Interviewer: How can a binder grip a site made largely of strands, where small hydrophobic side chains lie among polar and charged ones? That is the problem a DUF5666 domain-containing protein from Parvularculaceae poses for a nanobody.

The target is: MLPPLRGALAVKLTGVSGFTGHGSVHYAAMEQGGVLTVSLSGVAGRRADIFADGERAASIAITNGRASATFSSTKGDKLPALADGAHIDIRQNGDIVLSGVLTRV

The starting nanobody is: QLQLVESGGGLVQAGGSLRLSCTASGSAWLMGWFRQGPGKEREFVAVIVIEGDITYYVDSVKGRFTISRDNAKNTLYLQMNSLKSEDTAVYYCAALSEDDPYASAYWGKGTRVTVSS

This is the structural model for those sequences.
């Protein structure tokens, strides 16, 4: 890993339980926190929640089946520290619609 | 797959300024500048997370260097002001590909900056 970038993690999210959407999650671990970038496509509705290891990390707005947002703990977002192997899922109304596992790149 | 081409290096007097450029051939989600001085290991200089323009700098360049991006030209910049002899290095552009999230970082071949007293 390159200092002060303590790690970069990524995952492609795939649909579960018959959902066909997909997504990308990138996490840059900095010396003093992290930056999470989430992109979704093919996801219905107006909102989804992002969960990491079973805890809600953020909420993201959906427009025309797509969403894109960046969350930063250094800019005041409440963002858990994420590590290699963290389980990421996207939930709507309590259902898991997309999932994947963050992997160190 | 992702190619990075740096330019803008040169010889400059201490106290002077240079602007480095790095043109990318594809989409990146994280880009940054690194440098390797004579007899030293490569070190981090500055990074930008493309979505949201979130930047971070090594302490030794804060207030003197500014990282920025022109999305239309797919080009990353490093504005270097108040240059010191310690800034002498080969400067490298680096990127993490948006299109291949599992790929290792891509690197340019570097551009040389020499700061003379």
């Amino acid at each position: 890993m390159l200092p002060p970038l303590r790690g970069a993690l990524a995952v492609k999210l795939t649909g579960v339980s018959g959902f066909t959407g997909h997504g990308s999650v990138h996490y840059a671990a900095m010396e003093q926190g992290g930056v999470l970038t989430v992109s979704l496509s093919g996801v219905a509705g107006r909102r989804a929640d992002i969960f990491a290891d079973g805890e809600r990390a953020a909420s993201i707005a959906i427009t025309n089946g797509r969403a894109s947002a960046t969350f930063s703990s250094t800019k005041g977002d409440k963002l858990p520290a994420l590590a290699d192997g963290a389980h990421i899922d996207i939930r709507q109304n309590g259902d898991i619609v997309l999932s994947g596992v963050l992997t160190r790149v | 797959q992702l190619q990075l081409v740096e330019s803008g290096g040169g010889l400059v007097q201490a106290g002077g300024s240079l602007r480095l450029s790095c043109t990318a051939s594809g989409s990146a989600w994280l880009m940054g500048w690194f440098r390797q001085g004579p007899g030293k290991e490569r070190e981090f200089v500055a990074v930008i997370v493309i979505e949201g323009d979130i930047t971070y700098y090594v302490d030794s360049v804060k207030g003197r260097f500014t990282i920025s991006r022109d999305n239309a030209k797919n080009t990353l910049y490093l504005q270097m002001n108040s240059l010191k002899s310690e800034d002498t290095a080969v400067y490298y552009c680096a990127a993490l590909s948006e299109d291949d999230p599992y790929a290792s970082a891509y690197w340019g071949k570097g551009t040389r900056v020499t700061v003379s007293s």

Designer: The structures and rankings all come from computed predictions of each variant's interface, and none is measured. Numbering is sequential along each chain and follows no antibody scheme.

Interviewer: The first round tries W29V. The binder's W29 lies against target A8, H26 and A28 and hydrogen-bonds to H26. What happens?

Designer: It ranks worse than the start, and its placement on the target is uncertain. Valine probably misses both the broad ring and its hydrogen-bond donor.

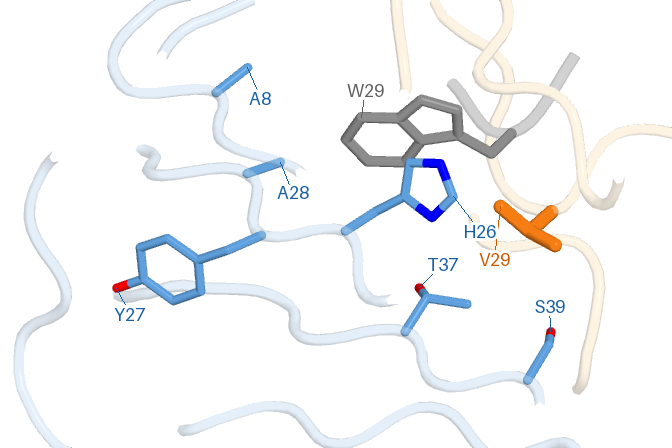
W29V is shown near target A8, H26 and A28, with the old side chain gray, the new one orange and target residues blue. Throughout, dashed lines are the polar contacts of just the one model drawn; a bond that most other predictions lack is treated as absent in the text.

Interviewer: What about W29Q, facing the same residues?

Designer: That also ranks worse, with no reliable binding geometry. Glutamine can donate a hydrogen bond, so a donor alone seems insufficient.

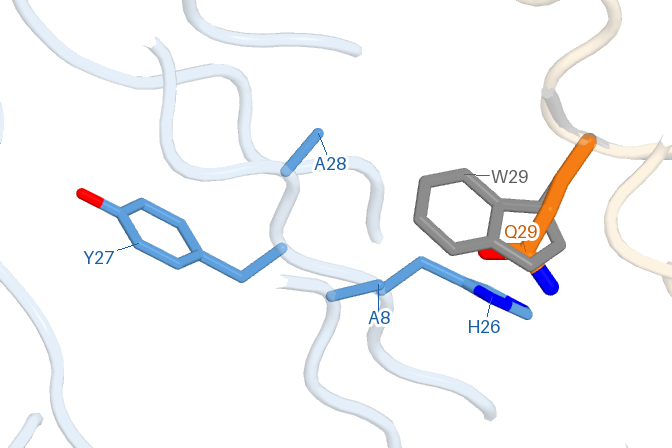
W29Q is overlaid on the earlier pose beside target A8, H26 and A28.

Interviewer: And W29N, the shorter amide?

Designer: Again a worse ranking and an unsettled pose. All three replacements remove a large aromatic surface, the likely common cause. The start remains the running best.

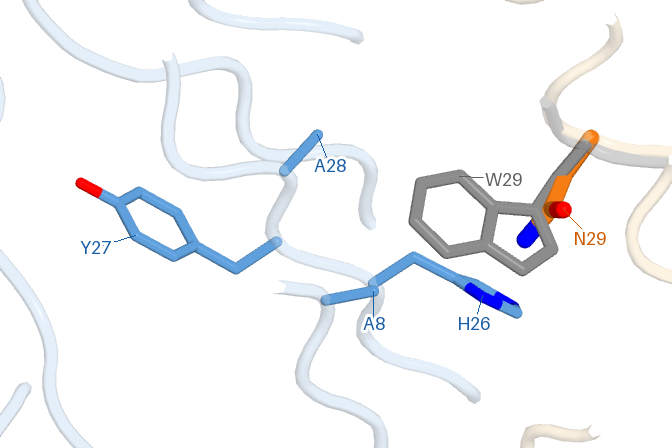
W29N is overlaid on the earlier pose near target A8, H26 and A28.

Interviewer: Y102L replaces a tyrosine that touches target V11 and T103 and hydrogen-bonds to the K12 backbone. How does it fare?

Designer: It ranks about the same, and Y102 stays. The pose is too uncertain for contacts to explain the tie.

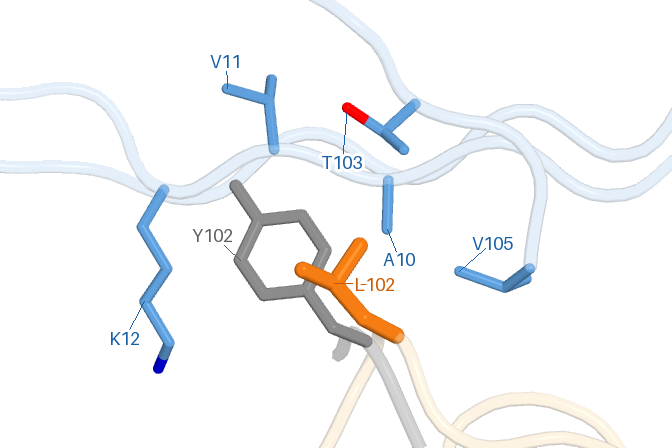
Y102L appears beside target V11, K12 and T103.

Interviewer: Y56F removes the hydroxyl from a ring resting on target P4. Does that matter?

Designer: It ranks better and becomes the running best. F56 meets target M30, Q32, V35 and T74, while binder V47 gains contact with M30. Without a hydroxyl to satisfy, the ring may settle more easily against methionine and valine.

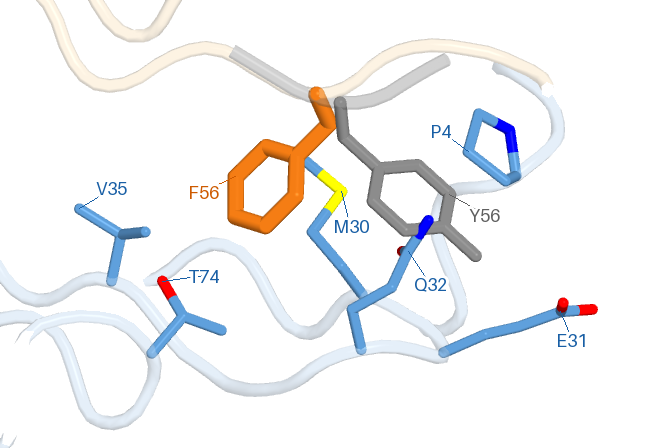
Y56F is shown with target P4, M30, Q32, V35 and T74.

Interviewer: Next is P101I, where the proline leans on target K12.

Designer: This ranks better and is carried forward. Isoleucine keeps that contact and adds target A10, V11 and H26, so its branched side chain probably covers the strand surface more fully.

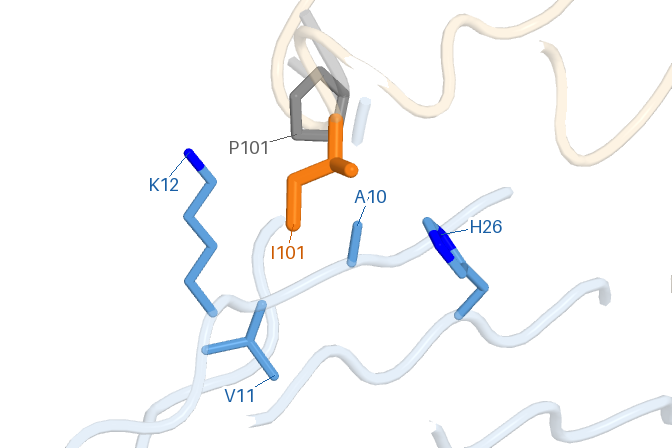
P101I is shown against target A10, V11, K12 and H26.

Interviewer: What of L30I+E51Y+F56W? L30 only grazes target L2, L5 and A28. E51 touches target T37 and T70, hydrogen-bonding to S68 and the T70 backbone, and F56 occupies the patch around target M30.

Designer: The combination ranks worse and is dropped. I30 meets target L5, and Y51 keeps both threonine contacts without the hydrogen bonds. W56 trades target V35 and T74 for E31. Binder V47 gains target P4, but W29 loses its hydrogen bond to H26. The larger rings may shift the interface, though no single replacement can be blamed.

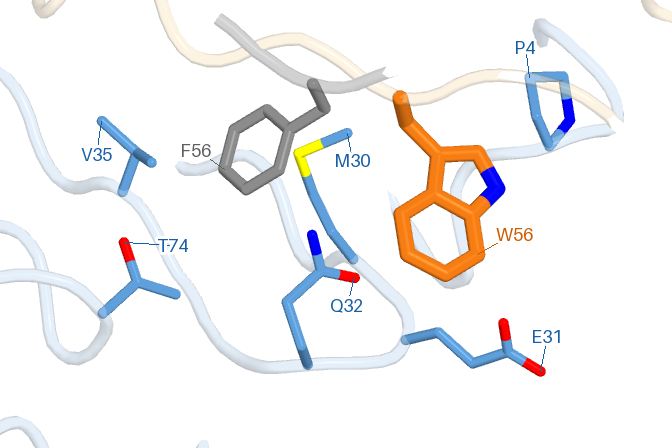
F56W appears among target M30, E31, Q32, V35 and T74.

Interviewer: V49I adds a carbon to a side chain touching target V35. What follows?

Designer: The ranking is essentially unchanged, so V49 stays. Isoleucine touches the same valine, and the extra carbon apparently finds no new partner.

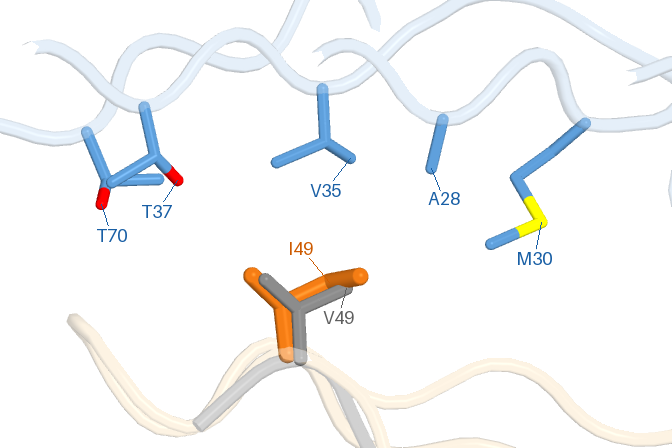
V49I is shown near target M30, V35 and T37.

Interviewer: How about E51P+I101P? E51 engages target T37, S68 and T70, while I101 spans target A10, V11, K12 and H26.

Designer: It ranks about level with the running best and is not kept. P51 holds target T37 and the backbone bond to T70, and P101 touches only K12. Binder Y102 gains target A10, while W29 loses its hydrogen bond. Since isoleucine beats proline at 101 in isolation, P51 may be offsetting a loss.

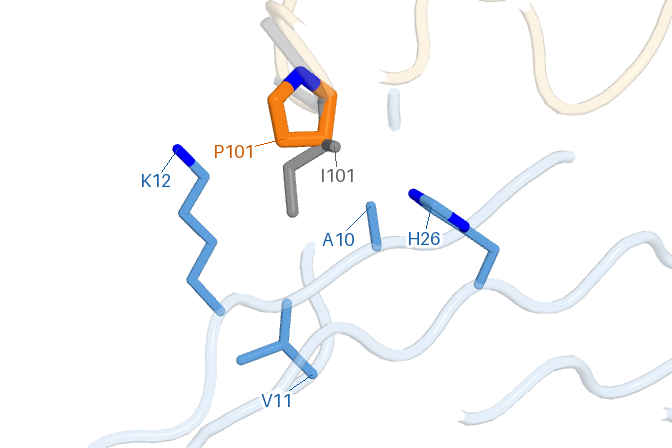
I101P is shown beside target A10, V11, K12 and H26.

Interviewer: L96Y changes a leucine that just brushes target A8. Where does it rank?

Designer: Better, making it the running best. Y96 rests on target A8 and V105, and binder L30 gains target A28. Binder F56 loses target Q32, and W107 loses target L2. The longer ring plausibly bridges a gap that leucine cannot.

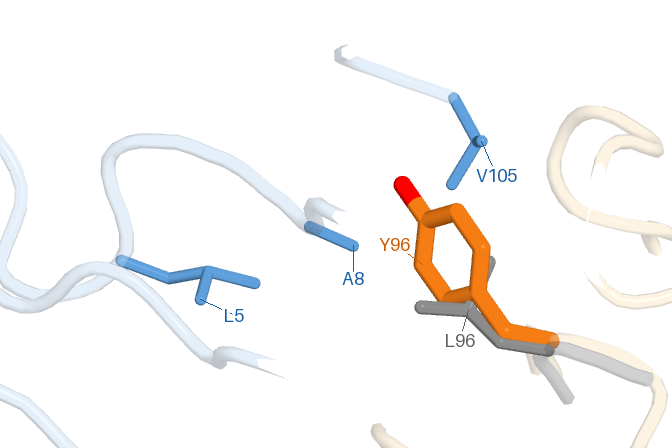
L96Y appears with target L5, A8 and V105.

Interviewer: Now W29N+F56E+I101M. Here W29 contacts target A8, H26 and Y27, F56 contacts target M30, V35 and T74, and I101 covers its patch around target V11.

Designer: That ranks far worse, with no dependable pose, and is discarded. Losing two rings and putting a charge beside hydrophobic residues could both hurt, but the effects cannot be separated.

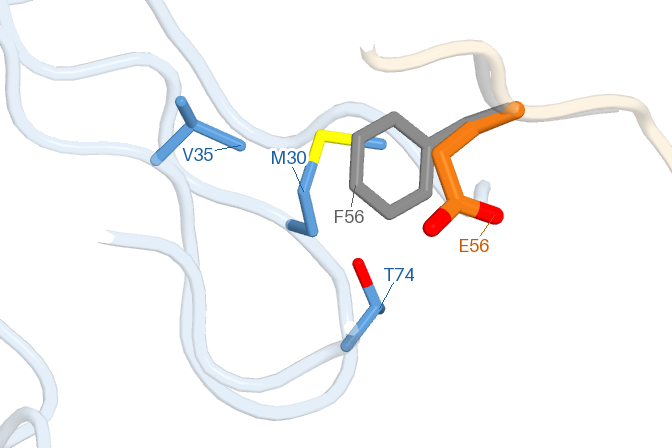
F56E is overlaid on the earlier pose near target M30, V35 and T74.

Interviewer: And W29Y+A103W+S104W? W29 has those same contacts, while binder A103 and S104 only skim target V105.

Designer: It too ranks far worse, leaving the running best unchanged. No placement is trustworthy. Tyrosine may not substitute for tryptophan, or the two new tryptophans may crowd their loop.

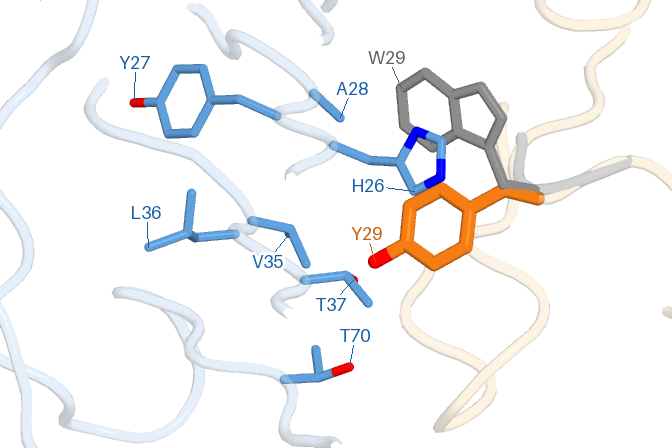
W29Y is overlaid on the earlier pose beside target H26, Y27 and A28.

Interviewer: Consider E51L+E98N+I101V. E51 touches target T37 and hydrogen-bonds to S68, E98 grazes target H26, and I101 still spans target A10, V11, K12 and H26.

Designer: This round ranks better, and all three are carried forward. L51 lies against target T37, S68 and A69, with a backbone hydrogen bond to T70. N98 hardly reaches target H26, and V101 keeps its patch except H26. Leucine may suit those small side chains without the cost of burying a charge, although its contribution is not isolated.

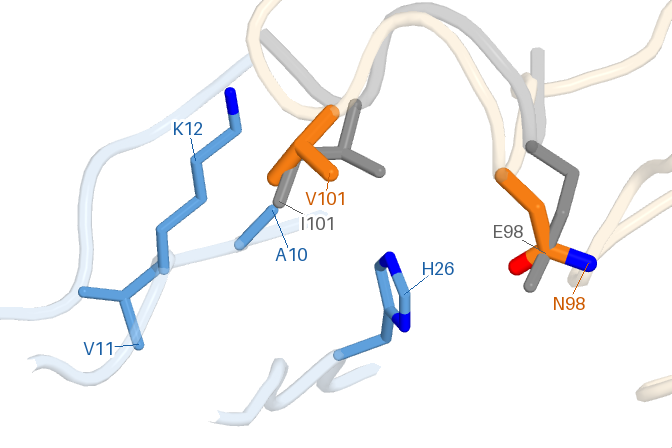
I101V+E98N is shown with target A10, V11, K12 and H26.

Interviewer: N98E+A105M restores the glutamate near target H26 and replaces an alanine with no steady target contact. What results?

Designer: The pair ranks better and becomes the running best. E98 only brushes target H26, as M105 does target L5. Binder V101 gains target H26, while L30 loses target A28. These small shifts do not clearly explain the gain.

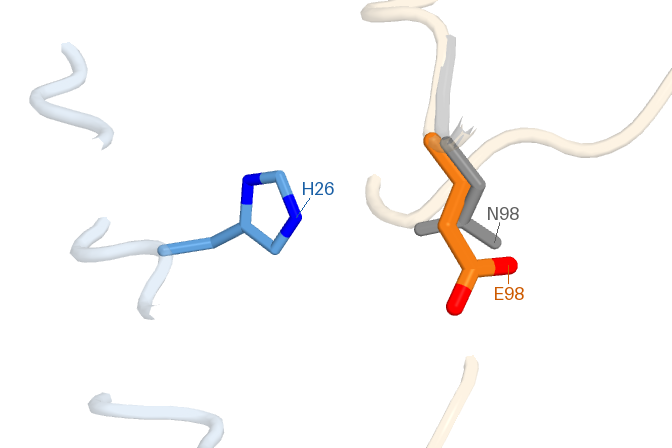
N98E appears beside target H26.

Interviewer: What about L30W+Y96M+V101Y? L30 lightly touches target L5 and A28, Y96 bridges target A8 and V105, and V101 covers the patch around target V11.

Designer: It ranks far worse and is set aside, with its pose unresolved. Large rings at 30 and 101 may not fit, and losing the ring at 96 may add to the cost.

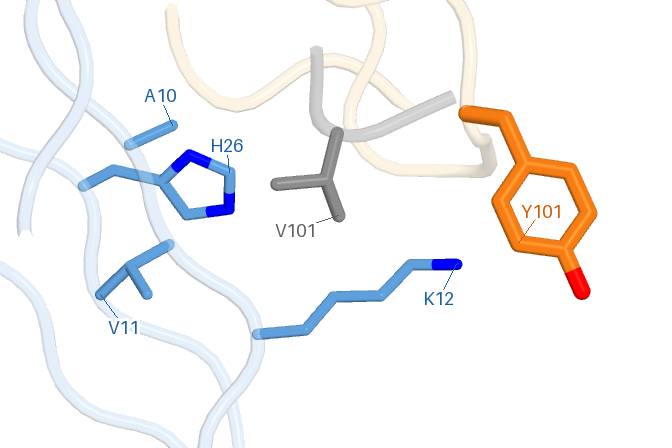
V101Y is overlaid on the earlier pose against target A10, V11, K12 and H26.

Interviewer: Then W29Y+L51P+I54M. W29 touches target A8, H26, Y27 and A28, L51 lies along target T37, S68 and A69, and I54 meets target V35 and K75.

Designer: The ranking is far worse, no clear pose emerges, and nothing is kept. Proline at 51 is tolerated in an earlier combination, which casts suspicion on W29Y, but I54M is never tested alone.

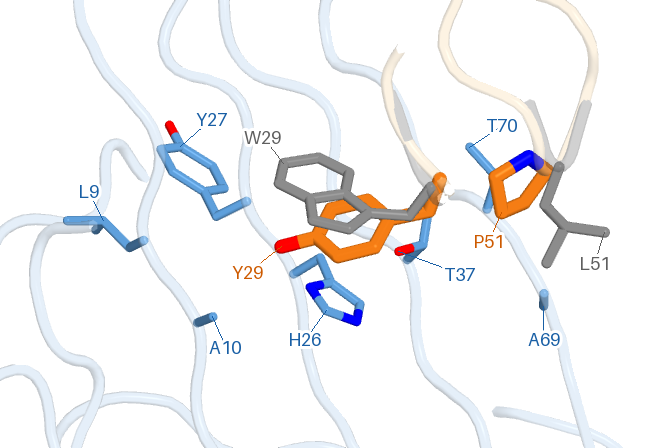
W29Y+L51P is overlaid on the earlier pose near target H26, Y27, T37 and T70.

Interviewer: Which design is best overall?

Designer: The one carrying E51L+Y56F+L96Y+P101V+A105M. It ranks far better than the start, and its interface is confidently predicted.

Its sequence is: QLQLVESGGGLVQAGGSLRLSCTASGSAWLMGWFRQGPGKEREFVAVIVILGDITFYVDSVKGRFTISRDNAKNTLYLQMNSLKSEDTAVYYCAAYSEDDVYASMYWGKGTRVTVSS

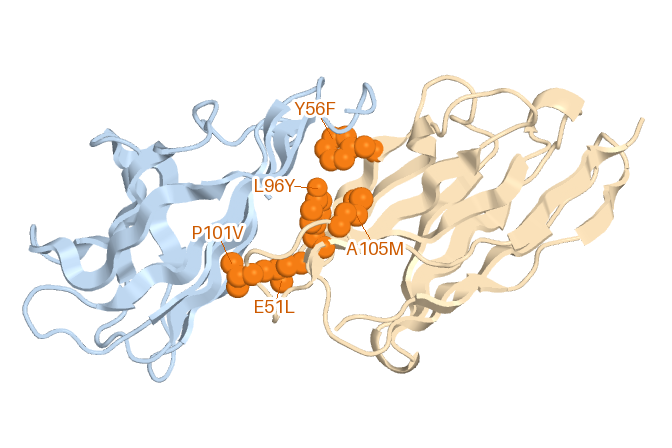
The final complex shows the target in pale blue and the binder in pale orange, with side chains that differ from the start as orange spheres.

Interviewer: So what does this target want from a binder?

Designer: The predictions favor hydrophobic side chains sized to each patch, supported by a few hydrogen bonds. They favor rings at three binder positions: tryptophan at 29 against target H26, phenylalanine at 56 against target M30 and V35, and tyrosine at 96 across target A8 and V105. At 101, isoleucine or valine suits the patch around target V11.

Leucine at 51 and methionine at 105 are supported only in combinations. Binder F44, V47, V49 and I54 complete the hydrophobic surface, and Y102 hydrogen-bonds to the target backbone.

For predicted binding, avoid replacing W29, since every variant lacking it ranks worse. Be wary of a charge at 56 and of extra aromatic bulk at 30, 51, 56, 101, 103 or 104, though those warnings rest on combined replacements.